A nanobody against a HicB family antitoxin

The target was a type II toxin-antitoxin system HicB family antitoxin from a Dehalococcoidia bacterium.

Target sequence: MKAYKLQFVMYDPSESTEPDKYMAEIPALPGCRVWGDSPEETMDILQDVAAGIIETHVERGYELPDEVKDALIASEKSNELVVAV

Starting nanobody, numbered sequentially along the chain: DVQLVESGGGLVQAGGSLRVSCAASGRTGSIHAMGWFRQAPGKEREFVAAILLRSGRTYYADSVKGRFTISRDSAKNTVYLQMNSLKPEDTAVYYCAAQEDLYDFLYYSREQYDYWGQGTQVTVSS

Folding the sequences together gives this model.
């Protein structure tokens, strides 16, 4: 089992692209954006989606972005998401 | 490719229950989310429920929350929608849908789903 420590950004609904939804993304994973009804829900979705995207890269033999590969080693930092696959 | 086949639709009285099923076949290992949408005559197809196949996390439209339950089998090839306390407003064709990719994940947005079944009719009489 691998774990990745990735930076994320959370947006309040006023900054979200969907009305009345929180938005979150992982910049190191282009296109990894999710929406939810609360910060807590949005983080839960982000964790699942990010894990799925990484898993798909591994299964299909796609190269993970260098930043994601470098994030494989766990380290503590604010605004970092640990994604287990 | 992926094929989705719904079953279990039918006629039921208001207050009753019905369970619809969606069997996925083909390259099902590439599917990361599945959901149910419905379309009443003259209306747009609307989101009902979704499940993330990896975690089992579920999502529901407000109109069905507490009454409908989406679930999956252990092989993650089949999803179910248990519909309780049915109302005439639930009458629709119910479509199974699946997402291969998770980019810009909007569980309620039909545009994010890559594969669709043919639909199964659910009719709720008063």
């Amino acid at each position: 089992m691998k774990a990745y420590k990735l930076q994320f950004v959370m947006y309040d609904p006023s900054e979200s692209t969907e009305p009345d939804k929180y938005m979150a993304e992982i910049p190191a994973l282009p296109g990894c954006r999710v929406w939810g009804d609360s910060p807590e829900e949005t983080m839960d979705i982000l964790q699942d989606v990010a894990a799925g995207i990484i898993e798909t890269h591994v299964e299909r033999g796609y190269e993970l972005p260098d930043e994601v590969k470098d994030a494989l080693i766990a380290s503590e930092k604010s605004n970092e998401l640990v994604v287990a696959v | 490719d992926v094929q989705l086949v719904e079953s279990g639709g039918g006629l039921v009285q208001a207050g009753g229950s019905l369970r619809v099923s969606c069997a996925a076949s083909g390259r099902t290992g590439s599917i990361h989310a599945m959901g149910w949408f419905r379309q009443a005559p003259g209306k747009e197809r609307e989101f009902v429920a979704a499940i993330l196949l990896r975690s089992g996390r579920t999502y529901y439209a407000d109109s069905v929350k507490g009454r409908f339950t989406i679930s999956r089998d252990s092989a993650k090839n089949t999803v179910y929608l248990q519909m309780n306390s049915l109302k005439p407003e639930d009458t629709a064709v119910y479509y199974c849908a699946a997402q291969e990719d998770l980019y810009d994940f909007l569980y309620y947005s039909r545009e994010q789903y890559d594969y669709w079944g043919q639909g199964t009719q659910v009719t709720v009489s008063s």

Every structure and every change in binding described here was computed, not measured.

The first mutant, D to N at position 101 in the binder's CDR3, improved on the starting design in predicted affinity. Neither side chain held a lasting contact with the target. Elsewhere, binder Y59 gained contact with target E41, while binder H32 lost its hydrogen bond to target T56. These shifts did not clearly explain the gain, but the mutant became the incumbent.

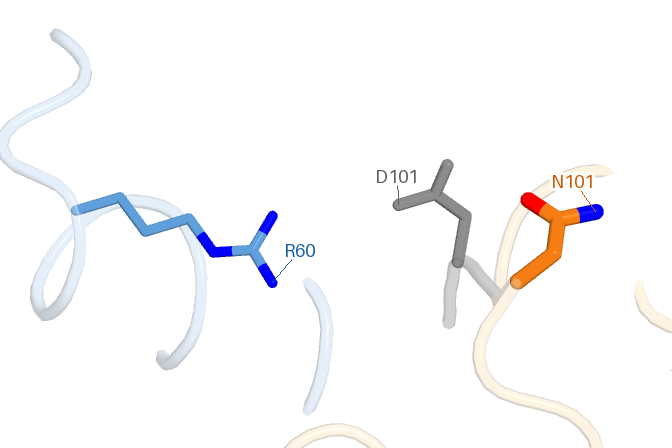
D to N at position 101 near target R60, with the old side chain gray, the new one orange and target residues blue. Each close-up shows one of several predicted models, with close polar atoms joined by dashes; the text counts only contacts that most of the models share.

For L to F at position 52, in CDR2, the prediction was, in a word, neutral. Leucine lay against the target's helical D48, and the larger ring reached V49 as well. Binder H32 and E100 gained contacts, but R54 lost its hold on target D48 and A51, perhaps cancelling the benefit. The incumbent stayed.

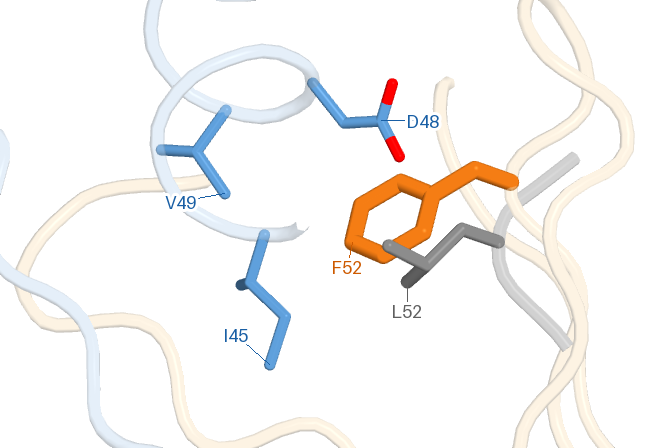
L to F at position 52, with target I45, D48 and V49.

All told, the mutant with Y to F at position 108, in CDR3, was predicted to bind about as well as the incumbent. Removing the hydroxyl cost a hydrogen bond to target E18, while the ring kept its contact with K21 and added W35. The hydroxyl appeared dispensable, but the swap was not kept.

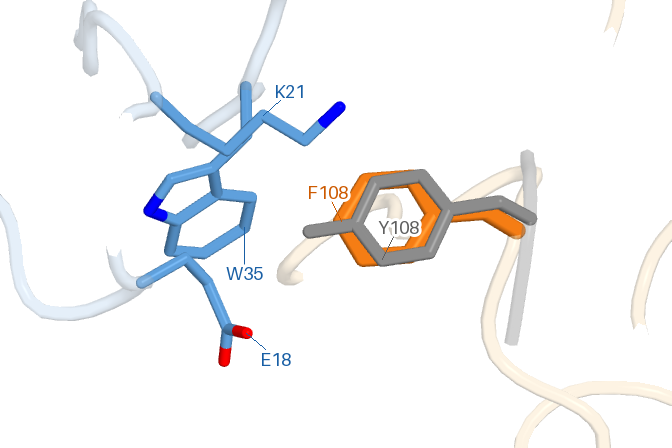
Y to F at position 108, with target E18, K21 and W35.

When F to Y at position 105 was introduced into CDR3, modelled binding weakened sharply. Both residues made a backbone hydrogen bond to the target's strand at R33 and rested against I45 and V49 of its helix. A hydroxyl may have been hard to fit beside these nonpolar side chains. Binder L102 also lost target I53, and binder R54 its salt bridge to D48. Phenylalanine stayed.

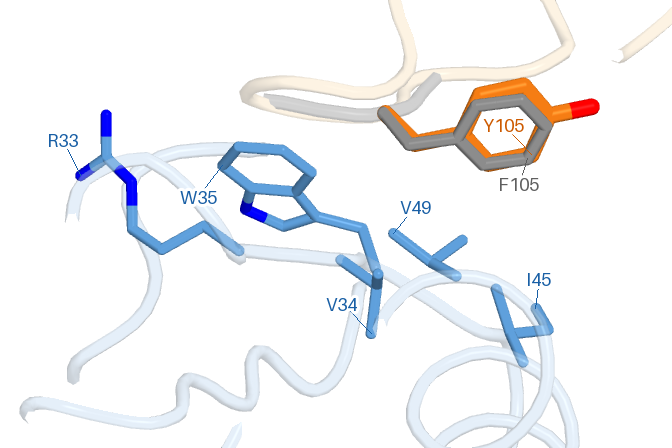
F to Y at position 105, with target R33, W35, I45 and V49.

Following R to N at position 54 in CDR2 and Y to Q at position 107 in CDR3, the complex showed impaired predicted binding. Arginine had formed salt bridges with target D48 and E55 and touched A51, whereas the short, neutral asparagine only grazed E55. Tyrosine had hydrogen-bonded to target E41 and covered I45, and glutamine kept neither contact. Either swap could have been responsible, and both were dropped.

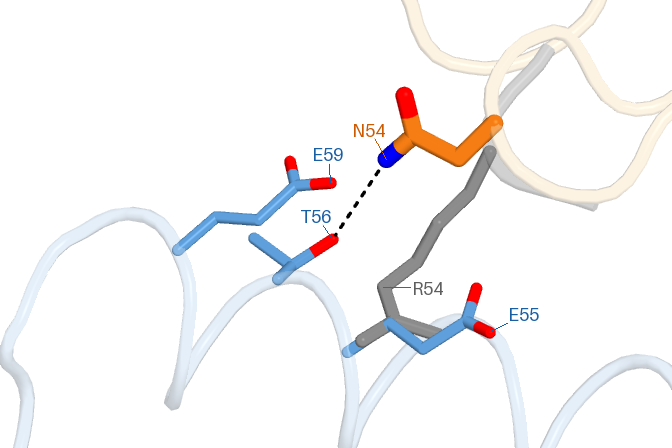
R to N at position 54, with the old binder laid onto the new pose, near target E55 and T56.

The computed verdict on L to S at position 106, in CDR3, was a gain. Leucine had lain against target E18 and W35, while serine scarcely reached W35, and the neighbouring binder Y107 picked up further contact with target E41. The smaller residue may have let the loop settle more comfortably. This mutant became the incumbent.

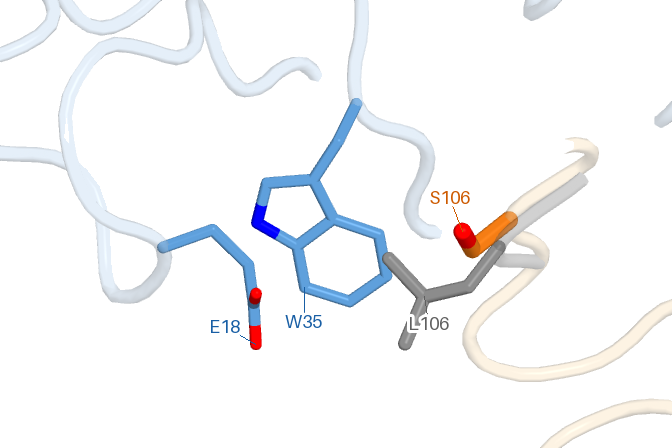
L to S at position 106, with target E18 and W35.

With D to N at position 104, in CDR3, predicted affinity hardly departed from the incumbent's. The backbone hydrogen bond to target G31 and the contact with W35 survived, and the salt bridge to R33 became a hydrogen bond. A neutral polar partner seemed enough for that arginine. Aspartate was retained.

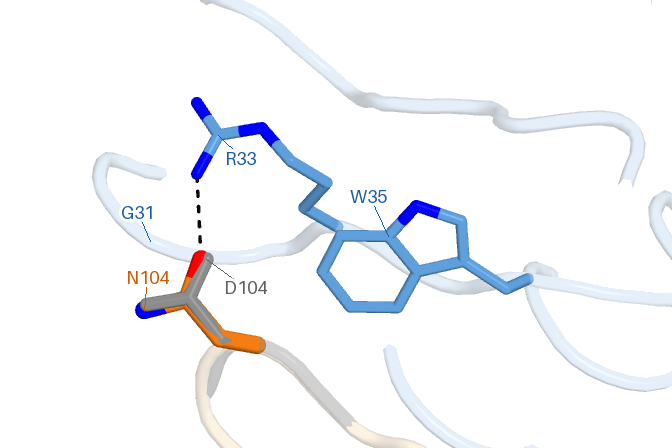
D to N at position 104, with target G31, R33 and W35.

The forecast for F to W at position 105 came down to one word, worse. Tryptophan preserved the backbone bond to target R33 and the contacts with I45 and V49. Binder R57 gained a salt bridge to target D48, but Y107 lost some contact with E41. The bulkier ring probably fitted the site less well, and it was discarded.

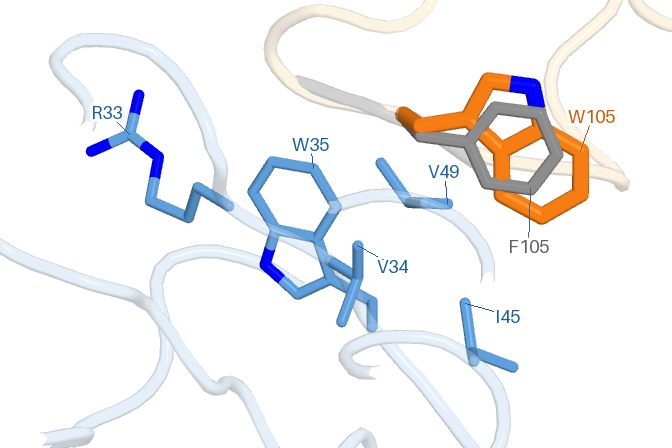
F to W at position 105, with target R33, W35, I45 and V49.

Overall, the mutant with Q to V at position 99 and Y to D at position 103, both in CDR3, was expected to bind more strongly. Position 99 had no persistent target contact before or after. At 103, aspartate kept tyrosine's contact with target G31 but gave up I53. In CDR1, binder H32 met target G52 and regained its bond to T56, although R27 came near the like-charged target R60. Binder R54 lost its salt bridge to D48. Neither swap could be credited alone, and both passed into the new incumbent.

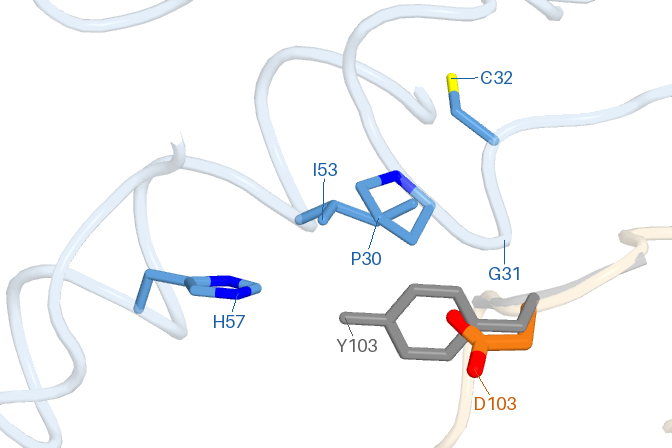
Y to D at position 103, with target P30, G31 and I53.

Once L to S at position 102 and Y to N at position 107 were placed in CDR3, predicted binding fell steeply. Leucine had covered V49, G52 and I53 on the target's helix, and tyrosine had engaged E41 and I45. Both replacements were smaller and more polar, but the mutant could not be placed reliably on the target, so their contacts were unknown. The incumbent stood.

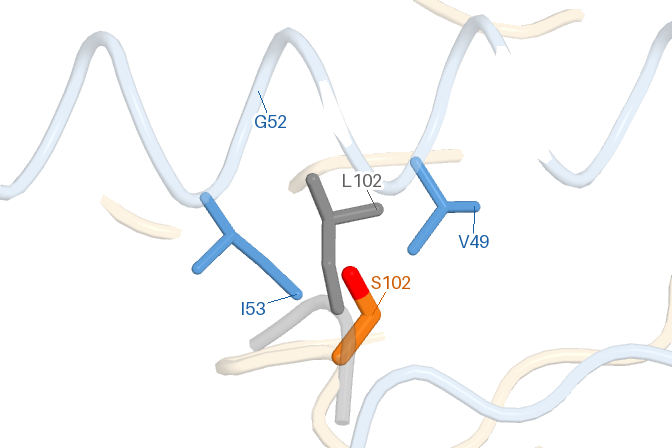
L to S at position 102, with target V49, G52 and I53.

After D to V at position 104, the modelled complex showed greatly impaired binding. Valine kept the backbone bond to target G31 and the contact with W35, but offered R33 neither a charge nor a side-chain hydrogen bond. Binder H32 also left target G52. Since asparagine had been tolerated, the missing polar partner was the likely cause. The swap was rejected.

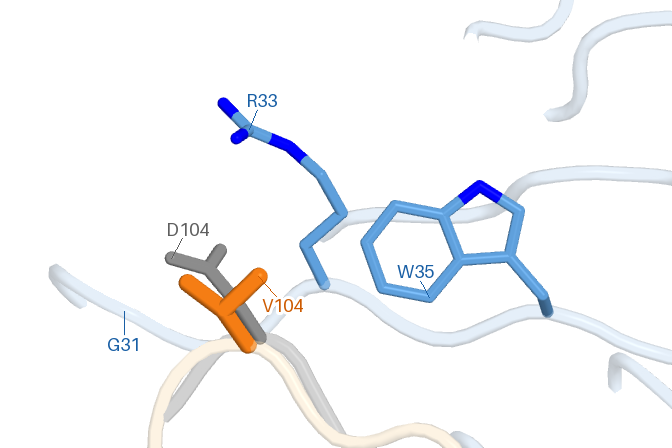
D to V at position 104, with target G31, R33 and W35.

On D to N at position 103, the predicted verdict was neutral. Both residues rested against G31 in the target's loop, which suggested that the negative charge mattered little here. The incumbent kept its aspartate.

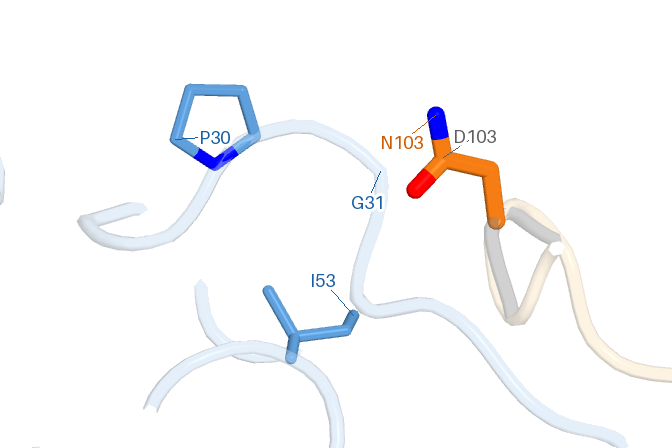
D to N at position 103, with target P30, G31 and I53.

The mutant with F to L at position 105 declined from the incumbent in computed affinity. Leucine held the backbone bond to target R33 and touched V49, but no longer reached I45. Binder H32 lost target G52, and S55 its backbone bond to D48. Leucine seemed too small for a site that phenylalanine spanned, and it was not kept.

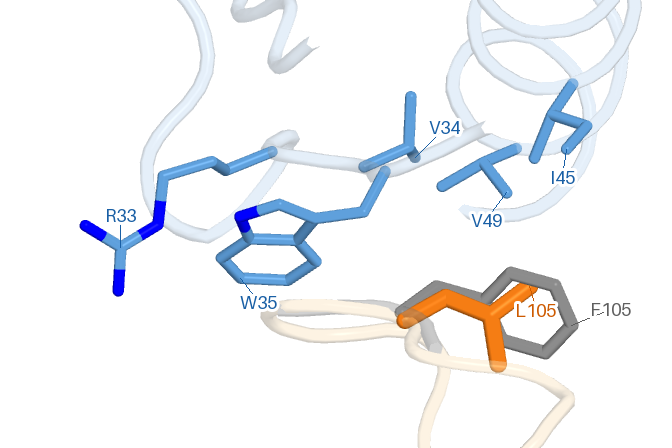
F to L at position 105, with target R33, I45 and V49.

In short, the prediction for D to I at position 103 with Y to N at position 107 was much worse. The swaps replaced the residue beside target G31 with a branched nonpolar one and removed the ring that served E41 and I45. No dependable binding pose emerged, so contacts could not apportion the loss. Both were dropped.

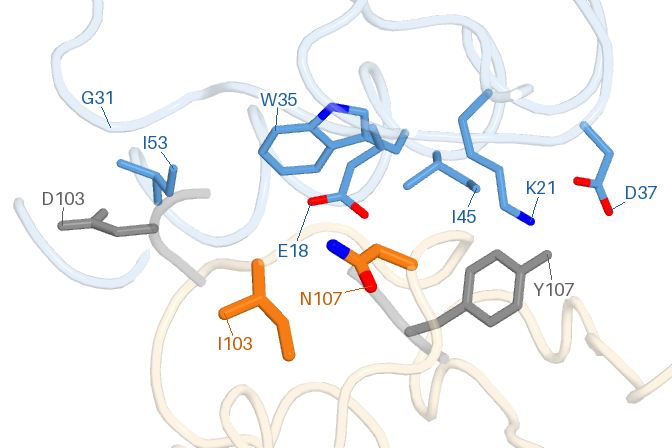
D to I at position 103 and Y to N at position 107, laid onto the earlier design's pose, with target G31, E41, I45 and I53.

On balance, the mutant with D to W at position 104 was predicted to bind far more weakly. Tryptophan touched target W35 but lost both the salt bridge to R33 and the backbone bond to G31. New backbone bonds joined binder D103 to target C32 and binder F105 to target W35, while H32 lost target G52 and T56. The large ring appeared to have shifted the loop along the target's strand, and it was set aside.

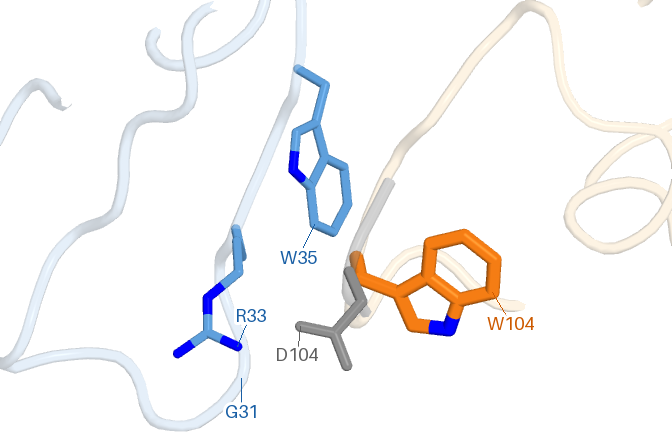
D to W at position 104, with target G31, R33 and W35.

With L to D at position 102 introduced, expected binding dropped heavily. Leucine's contacts with target V49, G52 and I53 vanished, and aspartate found no stable replacement, probably because a carboxylate is costly to bury against a nonpolar patch. Binder H32 moved from target G52 and T56 to V49, and new contacts by binder S30 and L52 did not compensate. Leucine stayed.

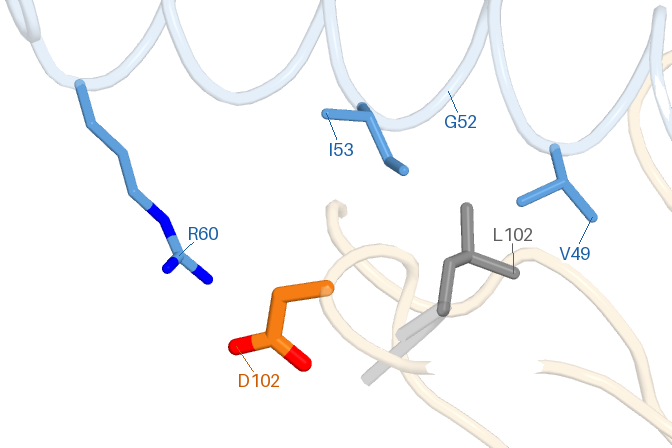
L to D at position 102, with target V49, G52 and I53.

Following Y to N at position 107 on its own, the complex showed weaker predicted binding. Asparagine lost the hydrogen bond to target E41 and only brushed I45, and binder S55 lost its backbone bond to target D48. The decline was milder than in either double mutant containing this swap, implying that serine at 102 and isoleucine at 103 had each added harm. The incumbent remained.

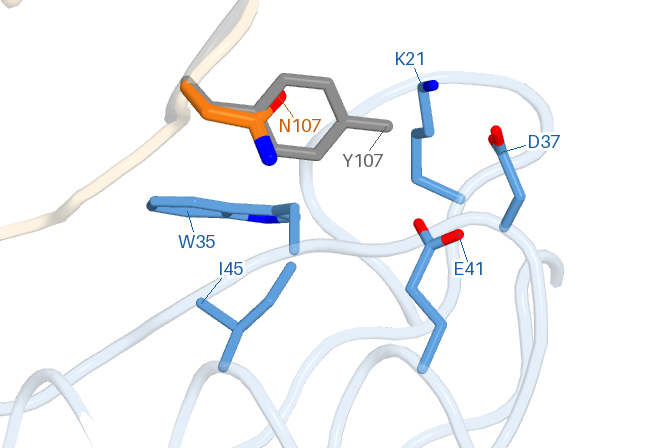
Y to N at position 107, with target W35, E41 and I45.

The modelled verdict on Y to F at position 107 was a loss. The ring still lay against target I45, but without a hydroxyl it could not bond to E41, and binder S55 again lost its backbone bond to D48. The hydroxyl seemed to matter here, unlike the one at 108, and tyrosine was retained.

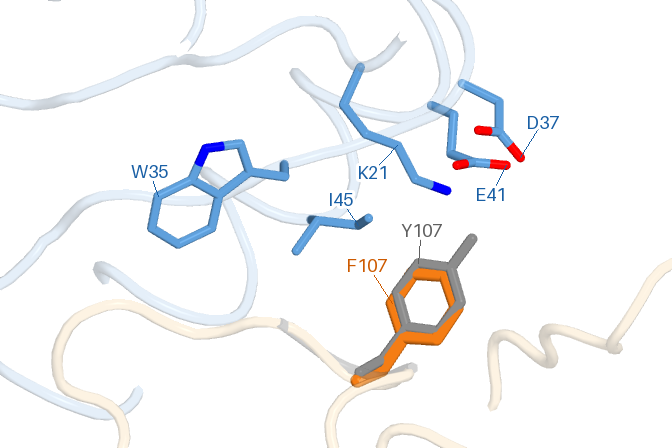
Y to F at position 107, with target W35, E41 and I45.

The best design overall carried Q to V at position 99, D to N at position 101, Y to D at position 103 and L to S at position 106. It was predicted to bind far better than the start, with a confidently modelled interface.

Final sequence: DVQLVESGGGLVQAGGSLRVSCAASGRTGSIHAMGWFRQAPGKEREFVAAILLRSGRTYYADSVKGRFTISRDSAKNTVYLQMNSLKPEDTAVYYCAAVENLDDFSYYSREQYDYWGQGTQVTVSS

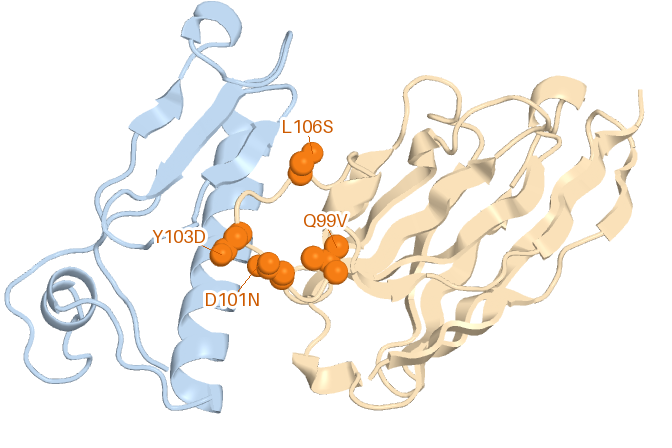
The whole final complex, with the target pale blue, the binder pale orange and the side chains that differ from the start as orange spheres.

The predictions favored a CDR3 that paired its backbone with target G31 and R33 while covering the nonpolar face of the helix. That called for leucine at binder position 102, against V49, G52 and I53, and phenylalanine at 105, against I45 and V49. Position 104 needed a small polar partner for R33, either aspartate or asparagine, and 107 needed tyrosine, with its ring on I45 and its hydroxyl at E41. Small polar residues suited 103 and 106. In CDR2, R54 and R57 met the target's acidic E55 and D44, though neither was tested alone. The changes to avoid were an acidic residue at 102, a bulky or nonpolar one at 104, a larger, smaller or more polar one at 105, and loss of the ring or hydroxyl at 107.